# Fitting a nanobody to a DUF1828 protein

The surface this nanobody covers combines a helical stretch with neighboring strands and loops, and displays aromatic, aliphatic and charged side chains. It belongs to a DUF1828 domain-containing protein from Oscillatoriaceae, and the sequence shown may be only one domain of it.

Target sequence: MVKIITDQQKIKELAESLYWIRTKEPGRFWFQGKDVYFDVFFKVENEEIVWFEFTWQGNVVTWDKNDPVLKTGVTNELNCGDRLYPASKTVNFDSSPNQELLEFVEAVVKICSIEQPIFAKALQFFN

Starting nanobody: DVQLVESGGGLVQPGGSLRLSCAASESIDEDDMAAWYRQGPGEQRELVAVILEGDIKLYADSVKGRFTISRDNAKNMVYLLMSNLRPEDTAVYYCNRADDGPWGQGTQVTVSS

A model of the two together, with the target as the first chain:
């Protein structure tokens, strides 16, 4: 698992690397970072974000309307790096929130929110 | 960069209504994201409403059910209809798009009896 970034300039560069990948499915929004294994997803239904997922280097933060608490965890995607197989991504959620990861993700989301309004709505999850 | 000019603010009593307008200085490309933000005295700028691709709308919890965002892409306009206004809605309101331009001057909304 990759160490959480705390350098503010690197956090800014990471946030600025996200760009909107247009999709054909209404209500779903995908932002992809310049580096591999960096993706942010939103699902919007009935004028609300119903699902949010921030994945970065095997780390994941999710929010789901049906259980409206930020969850942190890790994925298996980096563990498959020795062999390039088609593999389903699984998430192993932490039993208690990883606060350092939450602070990192919030910092990235704050910078993104300046130019990408959907991220500004997501900031409300970090209150 | 597209310049956005906010208008329609004013002084209104609690329970009143206003419609804010946001005019773009240039033709708007496609169904980009557009949003309204506000900044009250001594506060940080906060999201009020956003309109996304496909006219999907999101609202801050504090305004949901009272405010409506809309747009008219043919006229390069974004609107915020504010109803049942409260004193805590007093702020400078700013329009923004998914663009790297500076914030405009905003339009003042004051809700006071």
């Amino acid at each position: 698992m990759v160490k959480i970034i705390t350098d503010q300039q690197k956090i800014k560069e990471l946030a600025e690397s996200l760009y909107w990948i247009r999709t054909k499915e209404p209500g779903r929004f995908w932002f992809q970072g310049k580096d591999v294994y960096f993706d942010v997803f939103f699902k919007v239904e009935n004028e609300e974000i119903v699902w949010f997922e921030f994945t970065w280097q095997g780390n994941v933060v999710t929010w789901d309307k049906n259980d409206p608490v930020l969850k942190t965890g890790v994925t298996n995607e980096l563990n498959c790096g020795d062999r390039l197989y088609p593999a389903s991504k699984t998430v192993n959620f932490d039993s208690s929130p990883n606060q350092e990861l939450l602070e990192f993700v919030e910092a990235v989301v704050k910078i993104c929110s300046i130019e990408q309004p959907i991220f500004a709505k997501a900031l409300q999850f970090f209150n | 960069d597209v310049q956005l000019v906010e208008s329609g603010g004013g002084l209104v009593q609690p329970g009143g209504s206003l419609r804010l307008s946001c005019a773009a200085s240039e033709s708007i490309d496609e169904d980009d994201m557009a949003a309204w933000y506000r900044q009250g005295p001594g506060e940080q700028r906060e999201l009020v409403a956003v309109i996304l691709e496909g006219d999907i709308k999101l609202y801050a919890d504090s305004v949901k059910g009272r405010f409506t965002i809309s747009r008219d892409n043919a006229k390069n306009m974004v609107y915020l209809l504010m109803s049942n206004l409260r004193p805590e809605d007093t702020a400078v309101y700013y329009c923004n798009r998914a663009d790297d331009g500076p914030w405009g001057q905003g339009t003042q909304v004051t809700v006071s009896s």

Residues are numbered sequentially along each chain, not by an antibody scheme. All structures here are modeled rather than measured, so every effect on binding is a prediction.

At the outset, the binder's Met33 and Leu52 lie against the target's Phe29, while its Ala35 and Val50 meet the target's Pro117. Salt bridges join the binder's Asp32, Asp61 and Lys64 to the target's Arg22, Lys121 and Glu48, respectively. Each round changes the template, meaning the best design so far, and is judged against it.

## Round 1: N96M

Assuming the binder acquires N96M, the complex is predicted to be more stable. Asn96, in CDR3, only grazes the target's Ile114, whereas methionine rests against Glu115 and Pro117. A longer, nonpolar side chain probably covers this helical surface better, even though the binder's Met33 loses touch with Phe29. N96M enters the template.

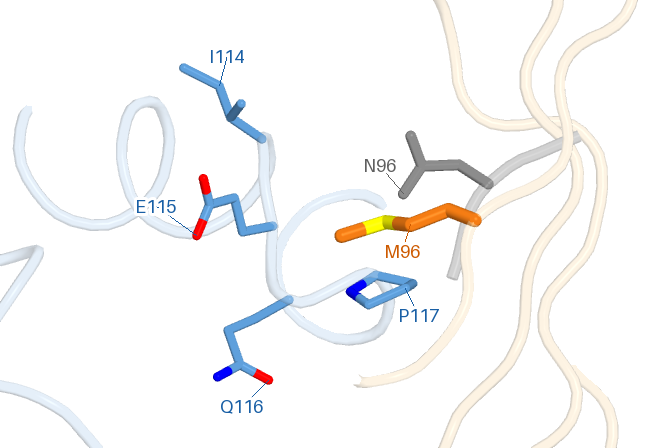
N96M near the target's Ile114, Glu115 and Pro117, with the old side chain gray, the new one orange and target residues blue. These views use one predicted model apiece and draw its polar contacts as dashes; the text counts only contacts that most of the models share.

## Round 2: L58V

When it comes to L58V, predicted binding gets worse. Leu58, in CDR2, spans the target's Val44, Glu47, Glu48, Ile49 and Lys121; valine retains only Val44 and Lys121. The shorter, β-branched side chain seems unable to fill the site, and a new salt bridge from the binder's Asp31 to Arg22 does not compensate. Leucine stays.

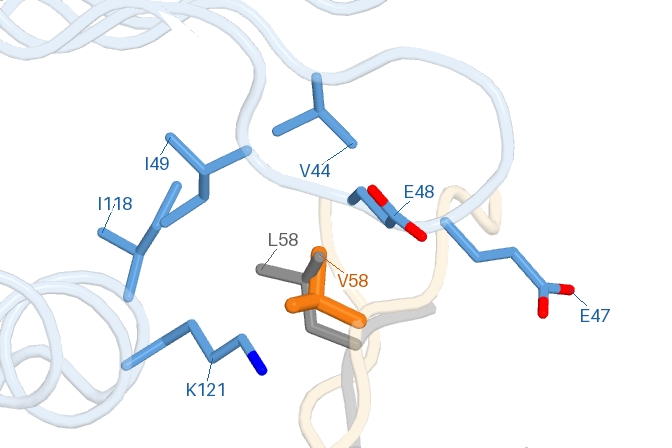
L58V among the target's Val44, Glu47, Glu48, Ile49 and Lys121.

## Round 3: E30Y and L58F

If the binder takes on E30Y and L58F, its engagement will likely be severely impaired. The model yields no reliable arrangement of the complex. Glu30, in CDR1, has no lasting target contact to lose, so a rigid ring crowding the Leu58 site is the likelier cause, though the pair cannot be separated. Neither is kept.

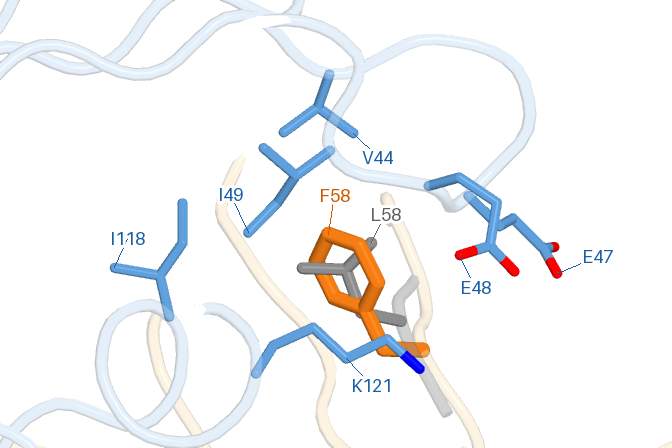
L58F with the target's Val44, Glu47, Glu48 and Lys121.

## Round 4: E30D

With E30D, predicted binding holds steady. Neither glutamate nor aspartate makes a persistent contact with the target. Shortening a side chain outside the interface while preserving its charge appears to matter little, and the template keeps Glu30.

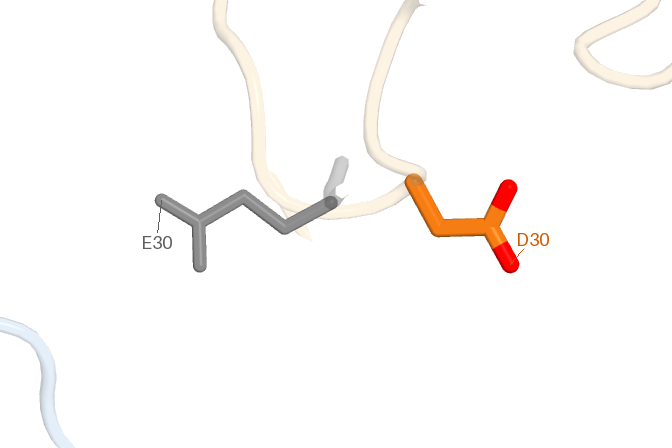
E30D, with the old binder laid onto the new pose and no target residue close enough to draw.

## Round 5: D31E and L58I

Under D31E and L58I, computed affinity goes down. In CDR1, Glu31 lacks the hydrogen bond that the Asp31 backbone makes to the target's Arg22. Isoleucine at 58, like valine, holds Val44 and Lys121 but gives up Glu47, Glu48 and Ile49. Since isoleucine and leucine are isomers, shape may matter as much as size, although D31E could share the blame. Both are discarded.

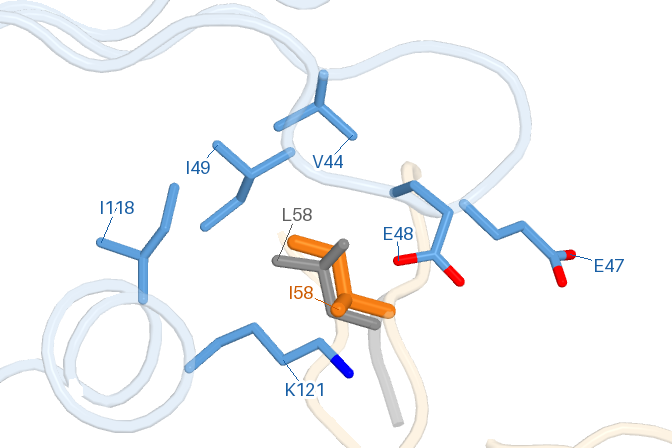
L58I beside the target's Val44, Glu47, Glu48, Ile49 and Lys121.

## Round 6: V50S and D100N

With V50S and D100N in place, predicted binding is stronger than for the template. Serine at 50, in CDR2, touches the target's Pro117 as valine does. Position 100, in CDR3, loses a negative charge but has no stable contact in either form.

Elsewhere, the binder's Leu47 reaches Pro117 and its Lys64 hydrogen-bonds to the Glu47 backbone, while Met33 leaves Trp20 and Leu58 leaves Ile49. A smaller residue at 50 may let the binder settle differently, but neither change can be credited alone. Both are carried forward.

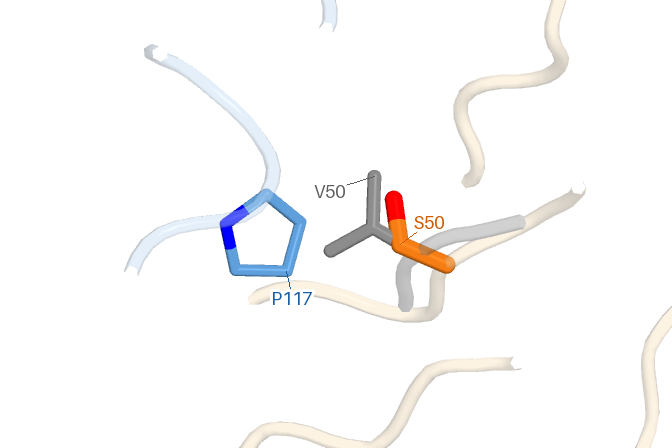
V50S next to the target's Pro117.

## Round 7: I56E and L58E

Assuming the binder acquires I56E and L58E, the complex is expected to be far less stable, and no dependable pose emerges. In the template, Ile56 of CDR2 covers the target's Gly27, Phe29 and Val44, and Leu58 lies beside Glu47 and Glu48. The new carboxylates would plausibly face both the cost of burial and repulsion from those glutamates. The template is unchanged.

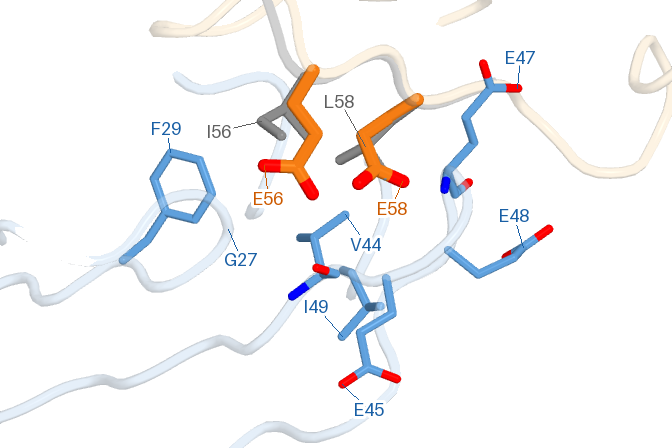
I56E and L58E, laid onto the earlier design's pose, near the target's Phe29, Val44, Glu47 and Glu48.

## Round 8: L52P

Turning to L52P, modeled binding gets worse. Leu52, in CDR2, bridges the target's Phe29 and Ile118, but proline reaches only Phe29. The binder's Glu53 now also touches Phe29, without making up the loss. Proline's short reach, and perhaps its constraint on the backbone, could explain the result. It is not adopted.

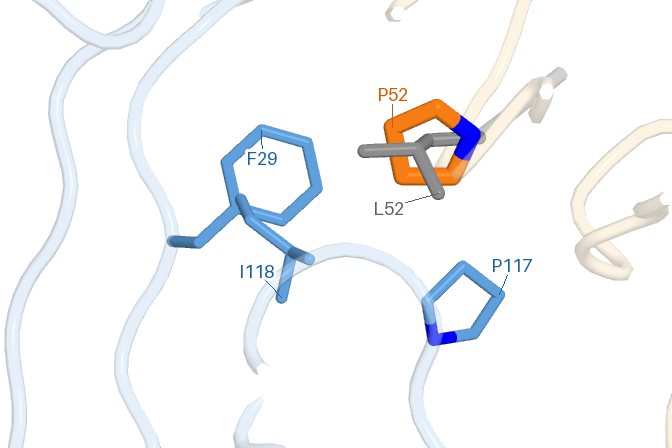
L52P near the target's Phe29, Pro117 and Ile118.

## Round 9: L52I and Y59K

If the binder takes on L52I and Y59K, its engagement will likely be impaired. Ile52 keeps the target's Phe29 and gains Trp20 but, like proline, loses Ile118. Lysine at 59, also in CDR2, preserves the hydrogen bond to Lys121, which comes from the binder's backbone. Losing Ile118 may matter, as may placing a positive charge near Lys121 or losing the bond from the binder's Lys64 to Glu47. The pair is dropped.

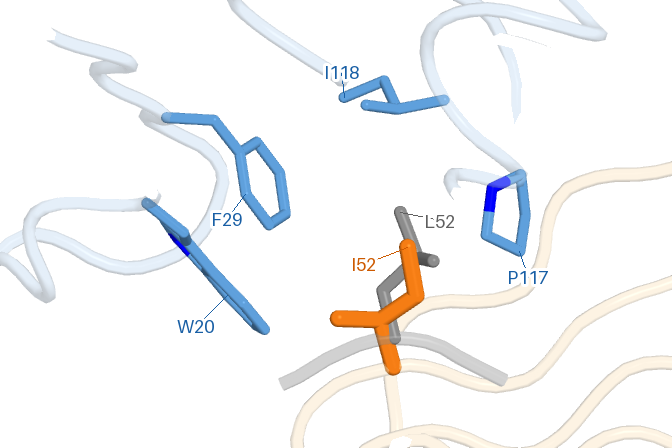
L52I with the target's Trp20, Phe29, Pro117 and Ile118.

## Round 10: K57T

With K57T, predicted binding weakens. Lys57, in CDR2, lies against the target's Glu47, and threonine replaces that packing with a hydrogen bond. The binder also loses the Glu53 salt bridge to Arg22 and the Lys64 bond to Glu47. An exposed hydrogen bond competes with water and may be worth less than a long side chain's contact. Lys57 remains.

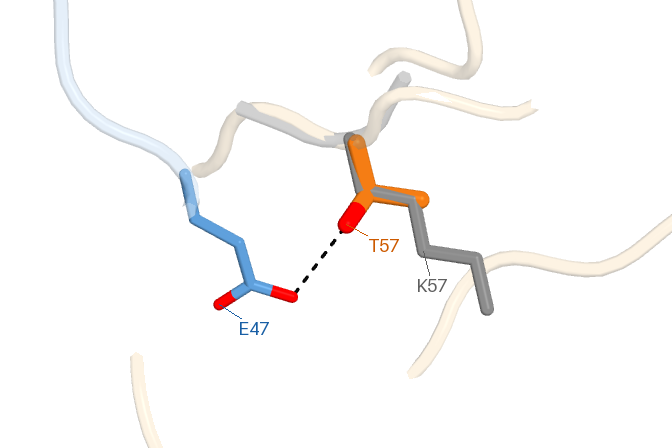
K57T beside the target's Glu47.

## Round 11: S50H

Under S50H, computed affinity falls sharply, and the binder cannot be placed with confidence. Ser50 sits directly against the target's Pro117, where there is probably too little room for an imidazole ring. Serine is retained.

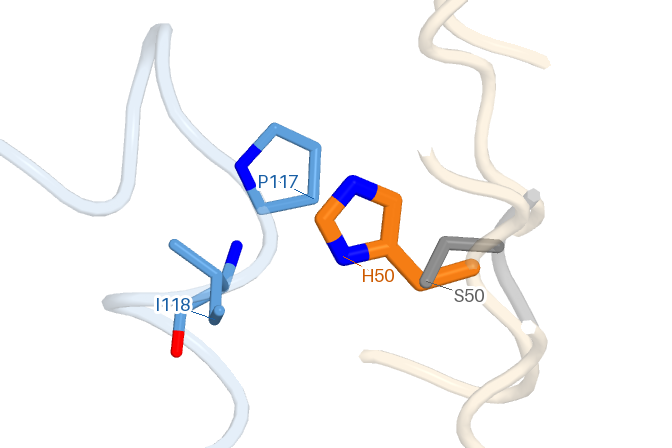
S50H near the target's Pro117 and Ile118.

## Round 12: L52Y and K57Y

With L52Y and K57Y in place, the model predicts stronger binding than for the template. Tyr52 keeps leucine's contacts with the target's Phe29 and Ile118, extends to Trp20 and Pro117, and hydrogen-bonds to Gln116 and the Ile118 backbone. Tyrosine suits such a site by pairing a broad nonpolar ring with a polar tip. Tyr57 lies against Glu47, as lysine does.

The binder's Asp32 and Met33 also gain Trp20, and Ile56 gains Pro26, while Glu53 releases Trp20 and Arg22 and Leu58 releases Glu47. The contacts point toward Tyr52, but the round does not isolate it. Both changes join the template.

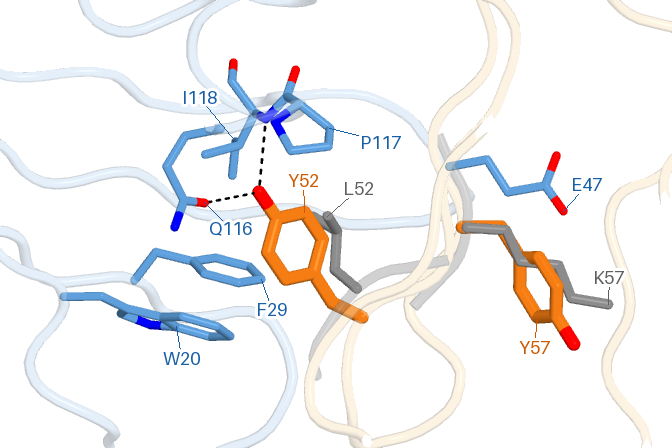
L52Y and K57Y with the target's Trp20, Phe29, Glu47, Gln116, Pro117 and Ile118.

## Round 13: D32T and N100P

Assuming the binder acquires D32T and N100P, the complex is predicted to be about as stable as before. Thr32, in CDR1, touches the target's Trp20 and Arg22 but cannot form aspartate's salt bridge. The binder's Glu53 pairs with Arg22 instead, which may offset the loss. Position 100 still has no lasting contact. Neither change is taken up.

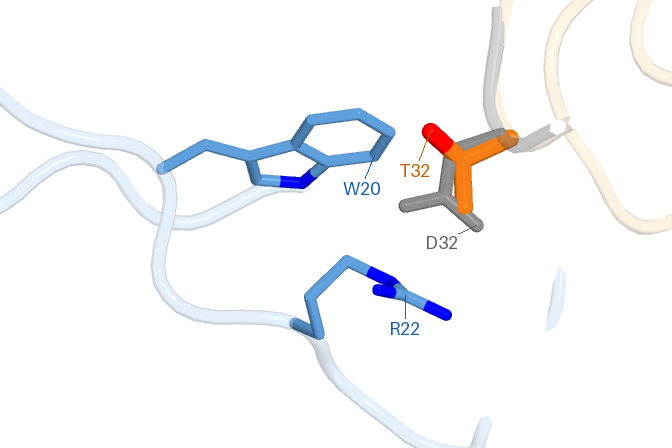
D32T beside the target's Trp20 and Arg22.

## Round 14: M33V and Y59H

As for M33V and Y59H, predicted binding gets much worse, with no trustworthy pose. In the template, Met33 of CDR1 stretches between the target's Trp20 and Pro117, and Tyr59 rests on Glu47. Valine may be too short for that span, and histidine may replace tyrosine poorly; their shares are unknown. Both are set aside.

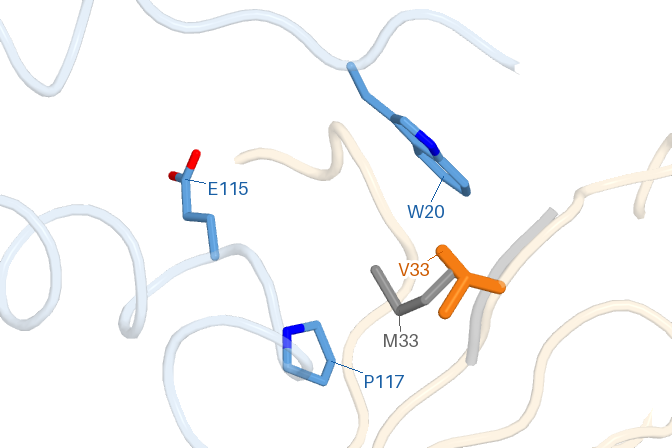
M33V, laid onto the earlier design's pose, near the target's Trp20, Glu115 and Pro117.

## Round 15: Y52L and I56T

If the binder takes on Y52L and I56T, its engagement will likely be impaired. Leu52 touches the target's Phe29, Pro117 and Ile118 but gives up Trp20 and tyrosine's hydrogen bonds. The smaller, more polar Thr56 keeps Phe29 and Val44 while losing Pro26 and Gly27. Either retreat could contribute, and the template stands.

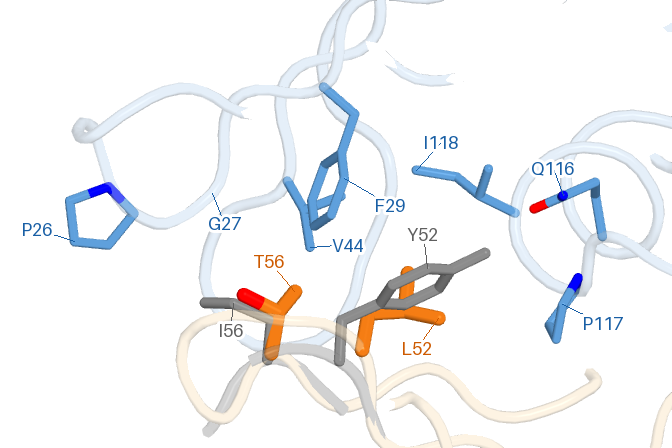
Y52L and I56T among the target's Pro26, Gly27, Phe29, Val44, Gln116, Pro117 and Ile118.

## Round 16: I56R

With I56R, predicted binding weakens greatly, and the model finds no convincing placement. Ile56 occupies a nonpolar patch formed by the target's Pro26, Gly27, Phe29 and Val44. Arginine is probably too long and too strongly hydrated for it. Together with the glutamate and threonine variants, both tested in pairs, this suggests a preference for a compact hydrophobic residue. Isoleucine stays.

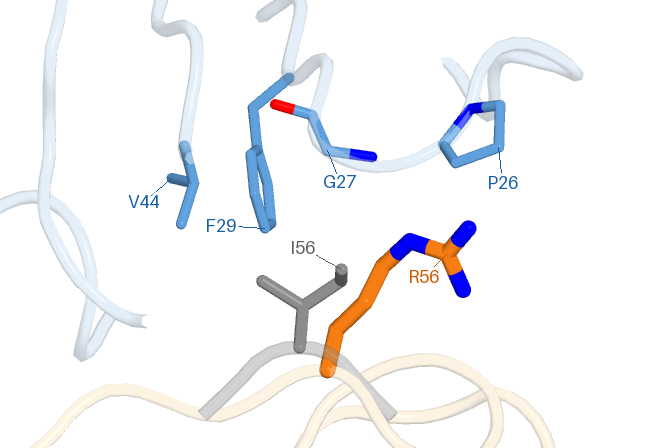
I56R with the target's Pro26, Gly27, Phe29 and Val44.

## Round 17: Y57T

Under Y57T, computed affinity goes down. As in round 10, threonine trades packing against the target's Glu47 for a hydrogen bond, and here the binder's Ile56 also loses Pro26. Lysine and tyrosine differ in charge yet each outperforms threonine, so reach is the likely common advantage. Tyr57 is kept.

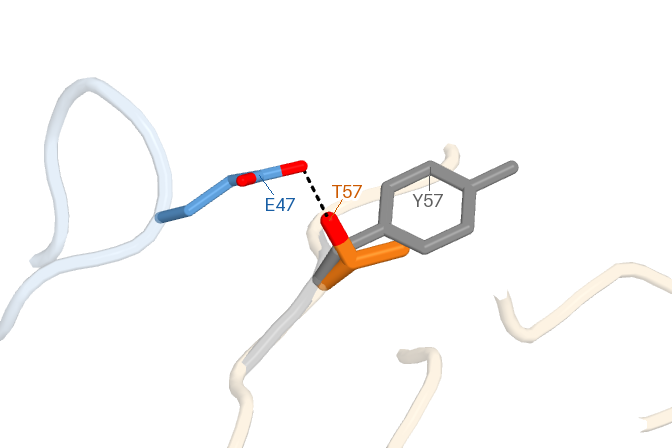
Y57T next to the target's Glu47.

## Round 18: Y52L and Y59I

With Y52L and Y59I in place, predicted binding is far weaker than for the template. Leu52 retains only the target's Phe29 and Ile118. Ile59 preserves the contacts with Glu47 and Lys121 and adds a backbone-to-backbone hydrogen bond with Glu47, though the binder's Tyr57 leaves that residue. The loss of the Tyr52 interactions probably contributes, but the contacts do not fully explain so large a drop. Neither change is kept.

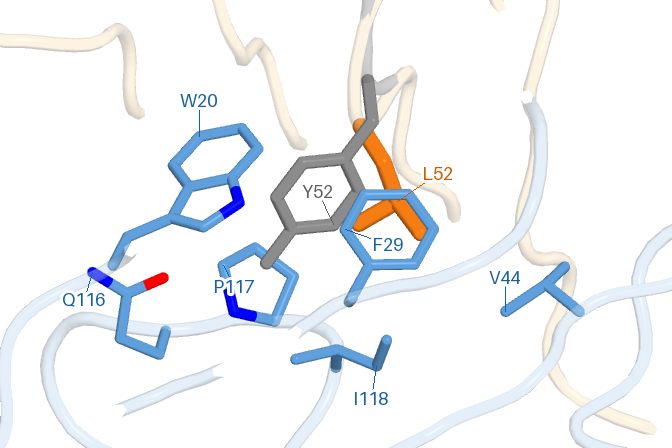
Y52L near the target's Trp20, Phe29, Gln116, Pro117 and Ile118.

## Round 19: S50I and Y52L

Assuming the binder acquires S50I and Y52L, the complex is expected to be much less stable. Ile50 still touches the target's Pro117, while Leu52 again holds only Phe29 and Ile118, without hydrogen bonds. Extra bulk at 50 may compound that loss, consistent with the histidine result, although the effects are not separated. The template is retained.

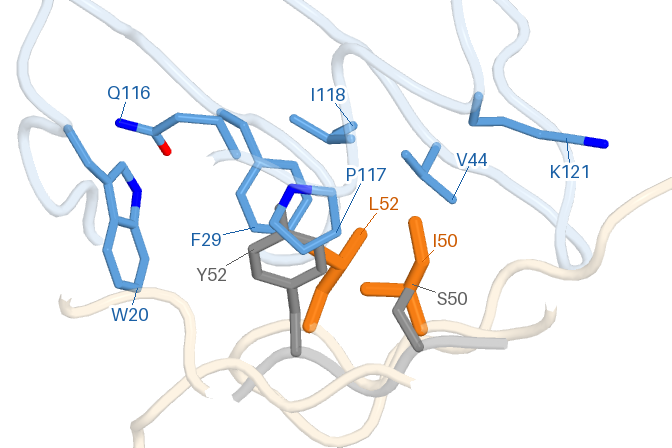
S50I and Y52L with the target's Trp20, Phe29, Gln116, Pro117 and Ile118.

## The resulting design

The best design is the template established in round 12, carrying V50S, L52Y, K57Y, N96M and D100N. It is predicted to bind far better than the starting nanobody, and its interface is modeled with confidence.

Final nanobody: DVQLVESGGGLVQPGGSLRLSCAASESIDEDDMAAWYRQGPGEQRELVASIYEGDIYLYADSVKGRFTISRDNAKNMVYLLMSNLRPEDTAVYYCMRADNGPWGQGTQVTVSS

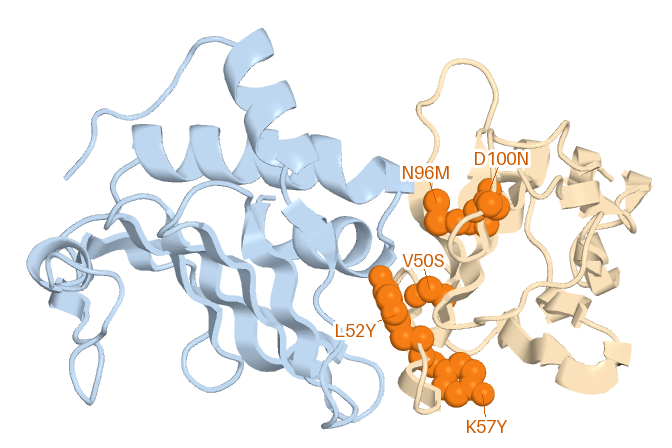
The final complex, with the target pale blue, the binder pale orange and side chains that differ from the start as orange spheres.

## What this target wants from a binder

The predictions favor close nonpolar coverage of the target's Pro117 and the adjoining Trp20, Phe29 and Ile118. On the binder, that means methionine at 96, a small residue such as serine at 50, and probably methionine at 33. Tyrosine appears best at 52, where it both packs and forms hydrogen bonds, though it was only ever introduced or removed alongside another change.

Around the target's Val44 and Glu47, the models prefer isoleucine at binder position 56, leucine at 58 and a long side chain at 57. Tyr59 is worth keeping, since every variant replacing it fares worse, albeit with a second change. Salt bridges to the target's Arg22, Glu48 and Lys121 border the interface, and the partner for Arg22 seems exchangeable. Binder positions 30 and 100 make no lasting contact and look more tolerant.

The predictions argue against bulk at 50, charge at 56, β-branching at 58, proline at 52 and trading the packing at 57 for threonine's hydrogen bond.